The target is a globin from Sulfurimonas sp.: MSNFKITPTVFGQRPDFPKPNPEFMKAIGGEKGMQELFDKFYDMVSQSDIAHFFPQDEEEMNEVKKRNTLYFIEFFGGAKKYSSLAGKSMDVIDMHIGFSITEKARWAWLGVVEDLLQDLDIDDNLKQGFWDTFESFSKWTVNRDTIVKSYEDLVKL

The starting antibody Fv, with heavy (HC) and light (LC) chains each numbered sequentially: VH: EVQLVESGPSLVKPSQTLSLTCSVTGDSITDAYWNWIRKFPGNKLEFMGYIDYSGKPHYKPSLKSRISITRDTSKNQYFLQLNSVTAEDTATYYCARGDQPYNSWRYVLVYWGQGTSVTVSS VL: DIQMTQTTSSLSASLGDGITISCRASQDNGSLVNWYQQKPDGTVKLLIYYDYFLQSGVPSRFSGSGSGTDYSLTISNLEQEDIATYFCQQQHFRRLTFGGGTKLEIK

Computed backbone of the complex, before any changes:
Amino acid sequence: MSNFKITPTVFGQRPDFPKPNPEFMKAIGGEKGMQELFDKFYDMVSQSDIAHFFPQDEEEMNEVKKRNTLYFIEFFGGAKKYSSLAGKSMDVIDMHIGFSITEKARWAWLGVVEDLLQDLDIDDNLKQGFWDTFESFSKWTVNRDTIVKSYEDLVKL
Amino acid sequence: EVQLVESGPSLVKPSQTLSLTCSVTGDSITDAYWNWIRKFPGNKLEFMGYIDYSGKPHYKPSLKSRISITRDTSKNQYFLQLNSVTAEDTATYYCARGDQPYNSWRYVLVYWGQGTSVTVSS
Amino acid sequence: DIQMTQTTSSLSASLGDGITISCRASQDNGSLVNWYQQKPDGTVKLLIYYDYFLQSGVPSRFSGSGSGTDYSLTISNLEQEDIATYFCQQQHFRRLTFGGGTKLEIK
Repeated sequence: MSNFKITPTVFGQRPDFPKPNPEFMKAIGGEKGMQELFDKFYDMVSQSDIAHFFPQDEEEMNEVKKRNTLYFIEFFGGAKKYSSLAGKSMDVIDMHIGFSITEKARWAWLGVVEDLLQDLDIDDNLKQGFWDTFESFSKWTVNRDTIVKSYEDLVKL
Repeated sequence: EVQLVESGPSLVKPSQTLSLTCSVTGDSITDAYWNWIRKFPGNKLEFMGYIDYSGKPHYKPSLKSRISITRDTSKNQYFLQLNSVTAEDTATYYCARGDQPYNSWRYVLVYWGQGTSVTVSS
Repeated sequence: DIQMTQTTSSLSASLGDGITISCRASQDNGSLVNWYQQKPDGTVKLLIYYDYFLQSGVPSRFSGSGSGTDYSLTISNLEQEDIATYFCQQQHFRRLTFGGGTKLEIK
């Protein structure tokens, strides 16, 4: 039933991504379920082709897990704990400007998302919605397969 | 207009503790990331650690057993302690402020102090 | 740990020339490269951040380039004030690593 298709990032043709469906978070057990989901996700990332983009130290990795889980809980309509951190932006371009993100890295990341979703015992429509959101969301993170001379270049893509 | 000034002893005996102060003006140390960097004879730079906006320190692993970074928000100062020094700790020590462009989680070292020279010798 | 290598330790050039300083990261870990200038009096200044972005107050004759593991700082139209040592730097989470430096002299 699920169709987890990846389409290439095309600068100038990045569509707005679908709003995250808050029913996804409800279906997996609320904010606690999201914490468990992203804990599993980052464990899978640590064994993937993109592991080197993340901390090798356990304490540092736990901090990444914690803050990114706060982001995704808020993104799905939960508690607004990420945006209440001093000086932090929910903007996907801002969050990734300090990292080198290529289309190859995006495809690897989405591969981990696919594996994560296949293990969930929830409605296939909720899995598909999550995929559709992050397949599009991740296109806005790619910042190295283009000529970038300023922040404004990234915003206009 | 942000300024950082290092102060402390210029000579420390081996096995003693090196203690340095960074005095900050033009902004509050409760924002940003406050670093200690040192430059060895021969011009090699080494990151030592930082204290973050919440007052939590983070250290280079090779120094973790003998380094301490703390702050005093009422004086707008932060500090380096390096225990059990040897001649290999002879360096110029810099404090530096890490700013986060676009409020991302990565930072860059925009403001540096002038540096203070420390010799470890008997 | 990521190692940053500047194979050229010193360069000599004439006023008005262009030069390029190279920096290599030991692996591509998704981190970006920053460039710093240290003048002979010891003062340190950020020039370029996140590979390409020119820091406020830095002349446009400075530019950064590169991708993956290979990065460069280019200085065009050299001026006397450019006498300095230039360092590349990378951050991977809590770990900051500097290159060995390239000393520029102007004859």

All structures and binding effects described here are computed predictions, not measurements.

## Round 1: LC D28L

LC D28 grazes target H52 and F53. Is the D28L variant predicted to bind more strongly or more weakly than the starting design?

Result: More weakly, so the start remains the running best. No reliable bound structure emerges to explain why.

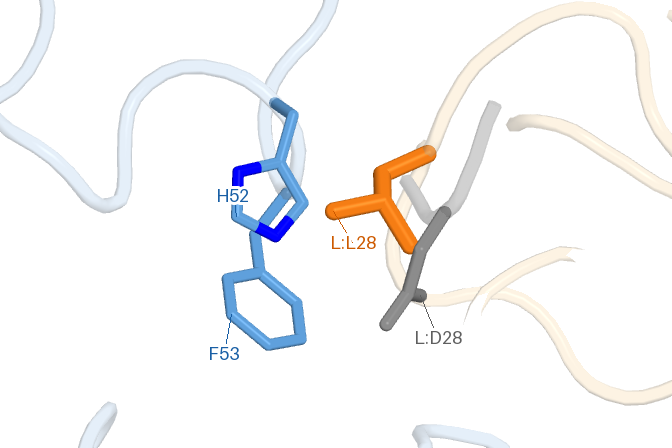
LC D28L is shown with the old side chain gray, the new one orange, and target H52 and F53 blue. Each close-up shows one of several predicted models, with close polar atoms joined by dashes; the description keeps to bonds found in a majority of the models.

## Round 2: HC Y102V, LC H92I

HC Y102 rests against target D94, I97 and Y151, and LC H92 against target F53. Briefly, what do these substitutions do to predicted binding?

Result: They impair it severely and are dropped. The pose is uncertain, but losing either ring may remove useful packing.

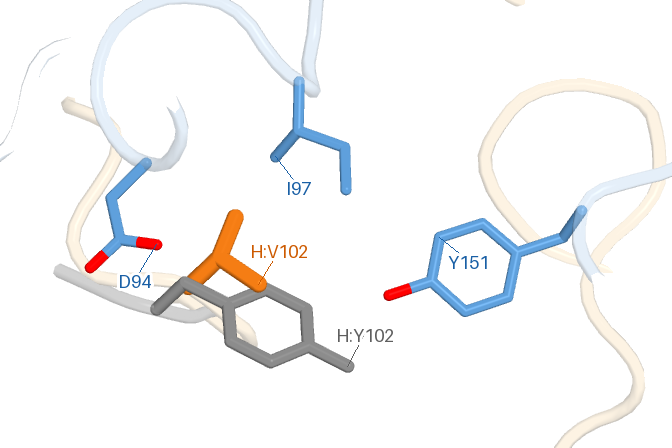
HC Y102V appears with target D94, I97 and Y151.

## Round 3: LC L32P, LC F93Y

LC L32 touches target G98, F99 and S100, while LC F93 sits among target F53, F54, P55, V64 and F99. Is this version predicted to be a better binder than the running best?

Result: Yes, and both substitutions carry forward. LC P32 still touches target G98 and F99, and LC Y93 adds a hydrogen bond to the target F53 backbone. That bond, a loop stiffened by proline, or both may help.

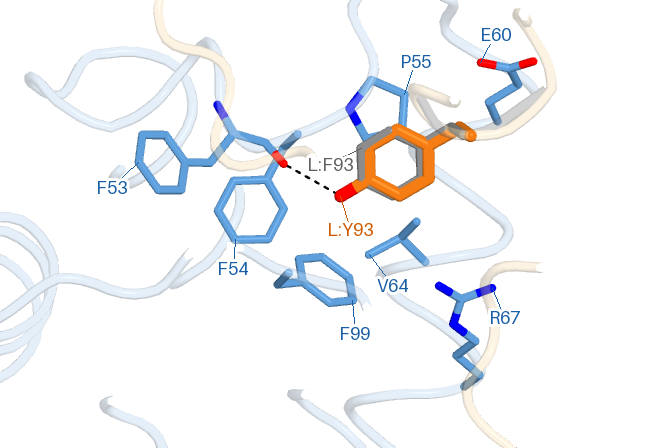
LC F93Y appears with target F53, F54, P55 and V64.

## Round 4: HC W105D, LC P32T

HC W105 contacts target R67, Y82, L85 and K88, hydrogen-bonding to Y82. LC P32 touches target G98 and F99. Is predicted binding diminished?

Result: No, it is about the same, and the running best stays. HC D105 forms a salt bridge with target R67, and LC T32 hydrogen-bonds to the target G98 backbone, perhaps offsetting lost packing and hydrogen bonds.

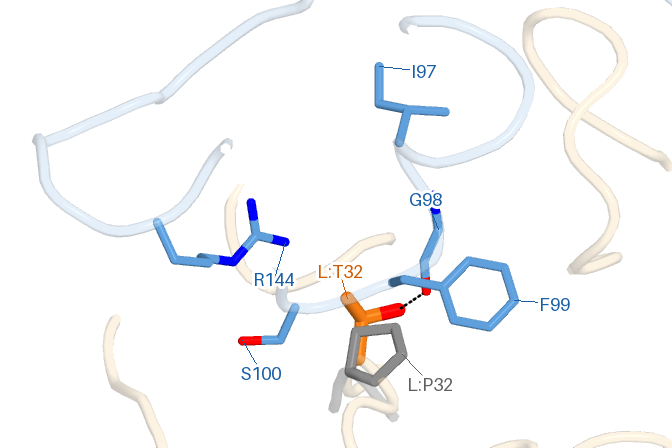
LC P32T appears with target G98, F99 and S100.

## Round 5: LC D28L, LC Y93L

LC D28 now leans on target F53. LC Y93 bonds to that residue's backbone and touches target F54, P55 and V64. Which describes the modelled variant, a stronger binder or a weaker one?

Result: A much weaker one, with no dependable pose, so neither substitution stays. D28L already hurt alone, and removing the tyrosine may add to the damage.

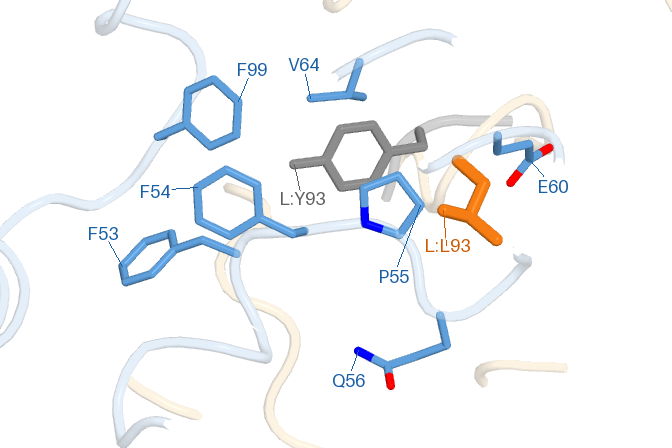
LC Y93L appears with target F53, F54, P55 and V64.

## Round 6: LC Y50I, LC Y93F

LC Y50 lies against target I97 and G98, and its backbone bonds to target R144. LC Y93 bonds to the target F53 backbone. What is the expected effect on binding?

Result: It is greatly impaired, and the pair is discarded. Without a trustworthy structure, the lost ring at LC 50 and the lost hydroxyl at LC 93 both remain suspects.

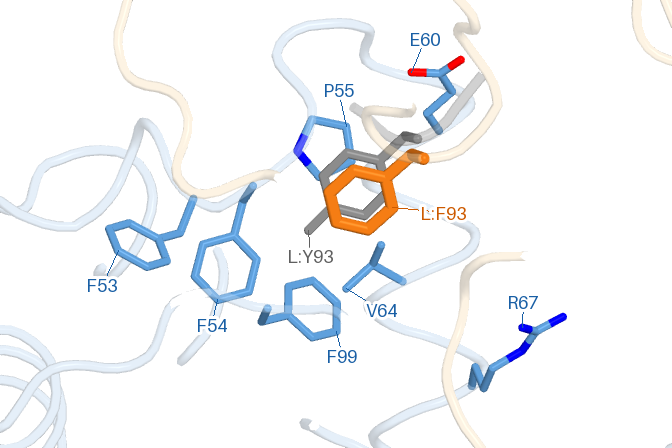
LC Y93F appears with target F53, F54, P55 and V64.

## Round 7: LC S31V, LC R94S

LC S31 brushes target S100, and LC R94 forms salt bridges with target E59, E60 and E63. Is this version computed to bind better than the running best?

Result: Yes, and it becomes the running best. LC V31 still only brushes target S100, while LC S94 hydrogen-bonds to target E60 through backbone and side chain. Exposed salt bridges may be worth less than these short-range bonds, though the valine could also contribute.

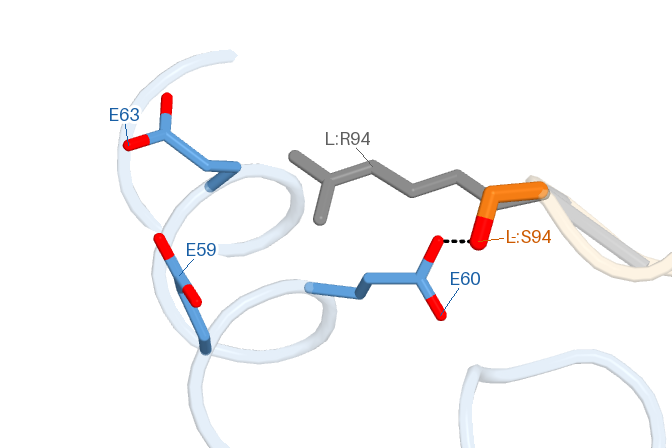
LC R94S appears with target E59, E60 and E63.

## Round 8: LC R95L

LC R95 has no lasting contact with the target. Does R95L diminish predicted binding?

Result: Yes, sharply, so arginine stays. Leucine makes no lasting contact either, but among other shifts, HC Q100, Y102 and W105 lose contacts with target K88, D94 and R67, respectively. The arginine may help position that HC loop.

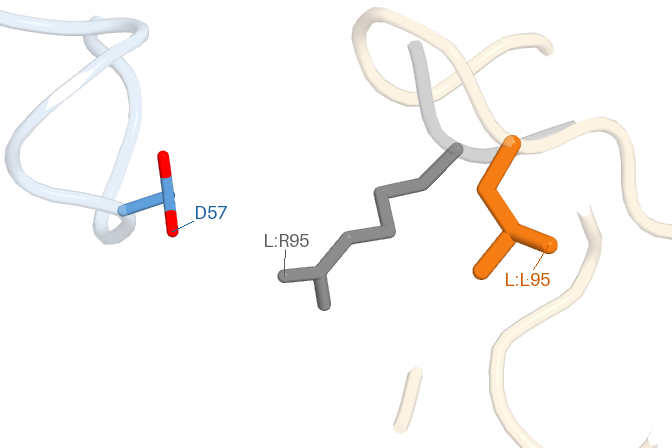
LC R95L appears with target D57.

## Round 9: HC W105K, LC S94R

HC W105 contacts target R67, Y82, L85 and K88, and LC S94 bonds to target E60. Is predicted binding stronger or weaker?

Result: Far weaker, with no reliable pose, and both are dropped. Lysine may be repelled by target R67 and K88, and S94R undoes part of round 7.

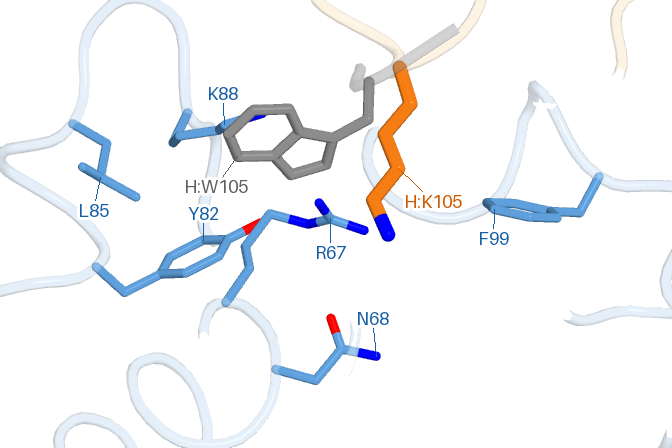
HC W105K appears with target R67, Y82, L85 and K88.

## Round 10: HC R106Q

HC R106 touches target G98 and F99 and hydrogen-bonds to the G98 backbone. In short, how does R106Q affect modelled binding?

Result: It improves it and carries forward. HC Q106 keeps only the packing against target G98, but LC V31 and Y93 now settle onto target F99. The smaller, neutral side chain may make room for them.

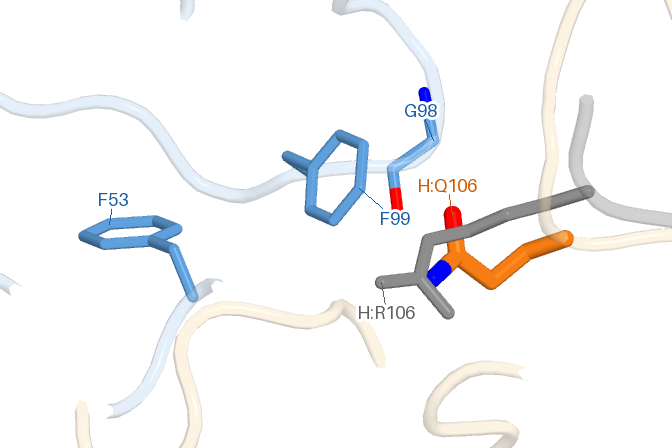
HC R106Q appears with target F53, G98 and F99.

## Round 11: HC A32G, HC N103G

HC A32 makes no persistent target contact, and HC N103 skims target G87, K88 and S89. Is this version a better predicted binder than the running best?

Result: No, they are on par, and neither substitution is kept. The HC G103 backbone hydrogen-bonds to target K88. Both original side chains seem to contribute little.

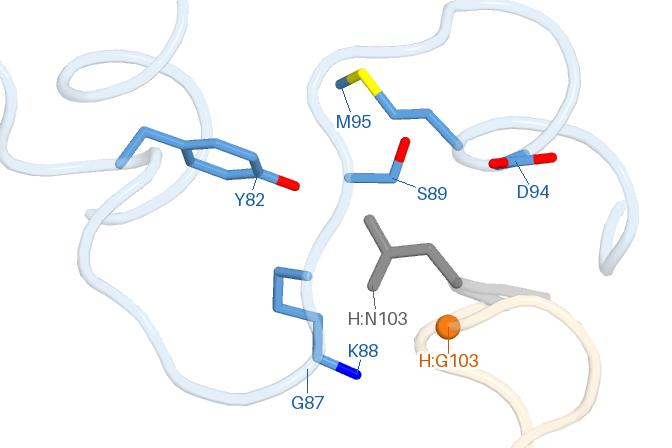
HC N103G appears with target G87, K88 and S89.

## Round 12: HC Y102W, LC V31Y

HC Y102 rests on target I97 and Y151, and LC V31 on target F99. Is computed binding diminished?

Result: Yes, greatly, and the pair is rejected. HC W102 adds contact with target D94, and LC Y31 bonds to the target F53 backbone. However, LC Y93 leaves target F99 and HC K56 loses its salt bridge with target E59, suggesting that extra bulk disturbs the fit.

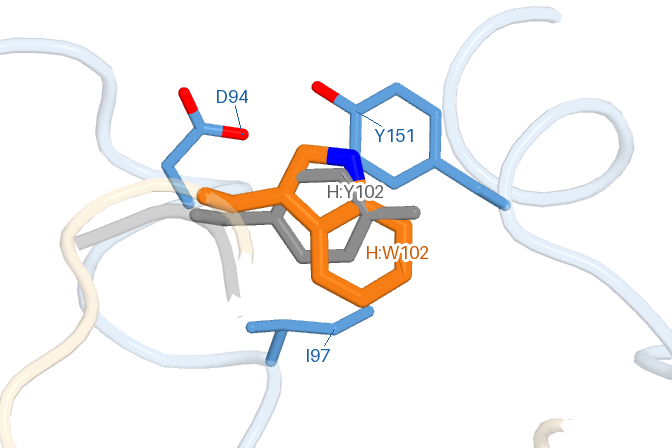
HC Y102W appears with target D94, I97 and Y151.

## Round 13: LC P32F, LC Y93F

LC P32 touches target G98 and F99. LC Y93 bonds to the target F53 backbone within a hydrophobic patch. Is the variant expected to be a stronger binder or a weaker one?

Result: A far weaker one, so the running best stays. LC F32 also reaches target I97, S100 and N143, while LC F93 loses the hydrogen bond and its packing against target F53. Crowding, the missing bond, or both may be responsible.

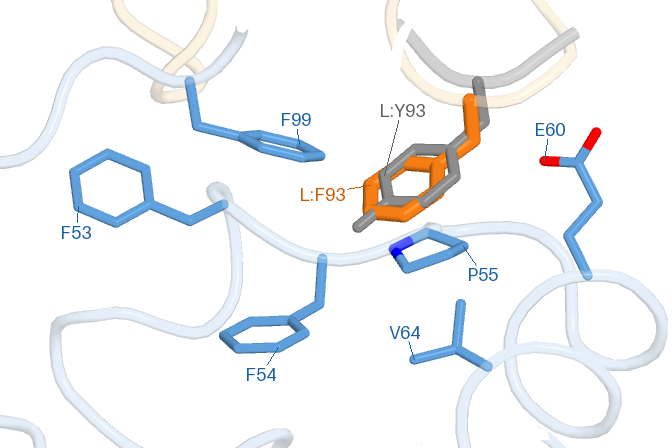
LC Y93F appears with target F53, F54, P55 and F99.

## Round 14: HC Y102E, LC D51S

HC Y102 contacts target I97 and Y151, and LC D51 forms a salt bridge with target R144. What happens to predicted binding?

Result: It is impaired, and neither substitution stays. HC E102 touches the same residues, but LC S51 has no stable target contact. The lost bridge and a charge beside hydrophobic side chains are both plausible costs.

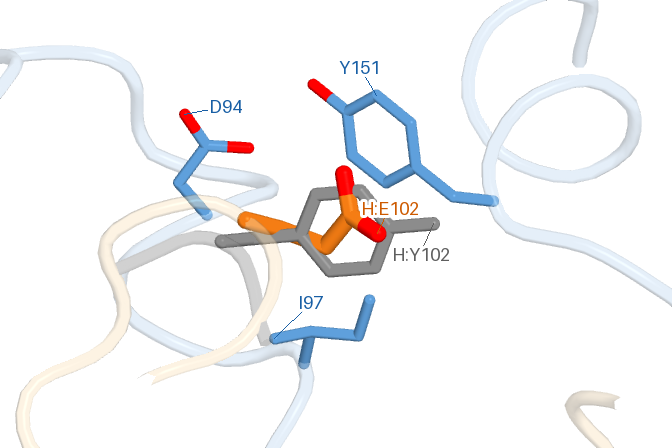
HC Y102E appears with target D94, I97 and Y151.

## Round 15: LC P32I

LC P32 sits against target G98 and F99. Is the P32I version predicted to bind better than the running best?

Result: No, it is a much poorer binder, so proline stays. Isoleucine touches the same residues, so contacts do not explain the loss. Loop shape or side-chain size may matter.

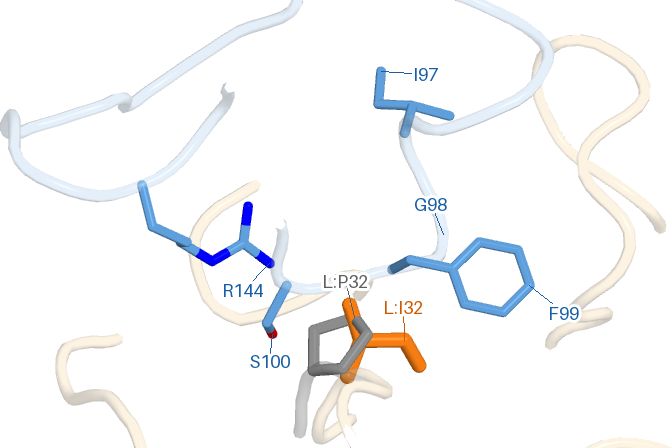
LC P32I appears with target G98, F99 and S100.

## Round 16: LC N29T

LC N29 lightly touches target H52 and F53. Does N29T diminish modelled binding?

Result: No, it is essentially unchanged, and the running best stays. Threonine makes the same glancing contacts, which probably count for little.

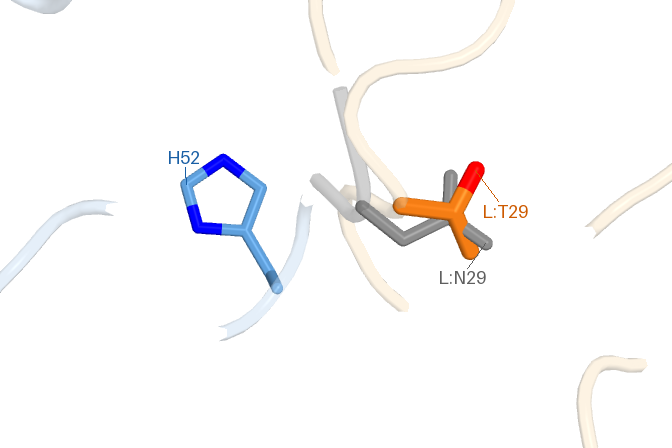
LC N29T appears with target H52.

## What this target wants

The overall best, from round 10, carries HC R106Q with LC S31V, L32P, F93Y and R94S, and is predicted to bind far better than the start: VH: EVQLVESGPSLVKPSQTLSLTCSVTGDSITDAYWNWIRKFPGNKLEFMGYIDYSGKPHYKPSLKSRISITRDTSKNQYFLQLNSVTAEDTATYYCARGDQPYNSWQYVLVYWGQGTSVTVSS VL: DIQMTQTTSSLSASLGDGITISCRASQDNGVPVNWYQQKPDGTVKLLIYYDYFLQSGVPSRFSGSGSGTDYSLTISNLEQEDIATYFCQQQHYSRLTFGGGTKLEIK

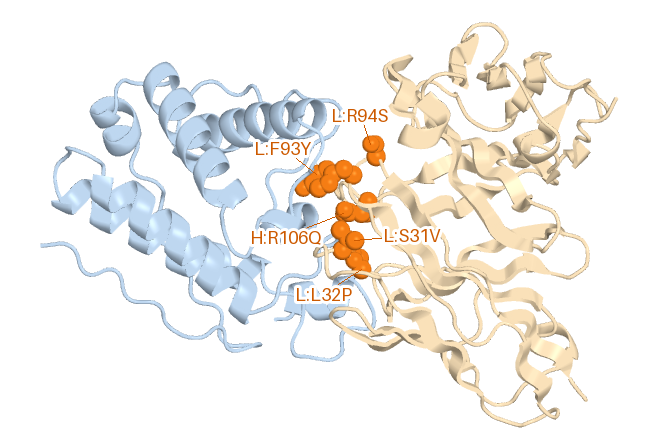
The final complex shows the target in pale blue, the binder in pale orange and the substituted side chains as orange spheres.

The predictions favor a close fit around target I97 to S100, with aromatic rings at HC Y102, LC Y50 and LC F53, compact valine and proline at LC 31 and 32, and glutamine over arginine at HC 106. They favor tyrosine at LC 93, which both covers the hydrophobic patch of target F53, F54, P55, V64 and F99 and bonds to the F53 backbone.

The favored design meets the target's charges with LC D51 at target R144, HC K56 at target E59 and E63, and a small polar LC S94 at target E60. LC R95 is worth keeping despite its lack of steady contact.

The predictions disfavor leucine at LC 28 or 95 and isoleucine at LC 32. Paired substitutions also suggest, less certainly, avoiding large rings at LC 31 and 32, lysine at HC 105, and replacement of the tyrosines at HC 102, LC 50 and LC 93. More contacts alone do not ensure stronger predicted binding.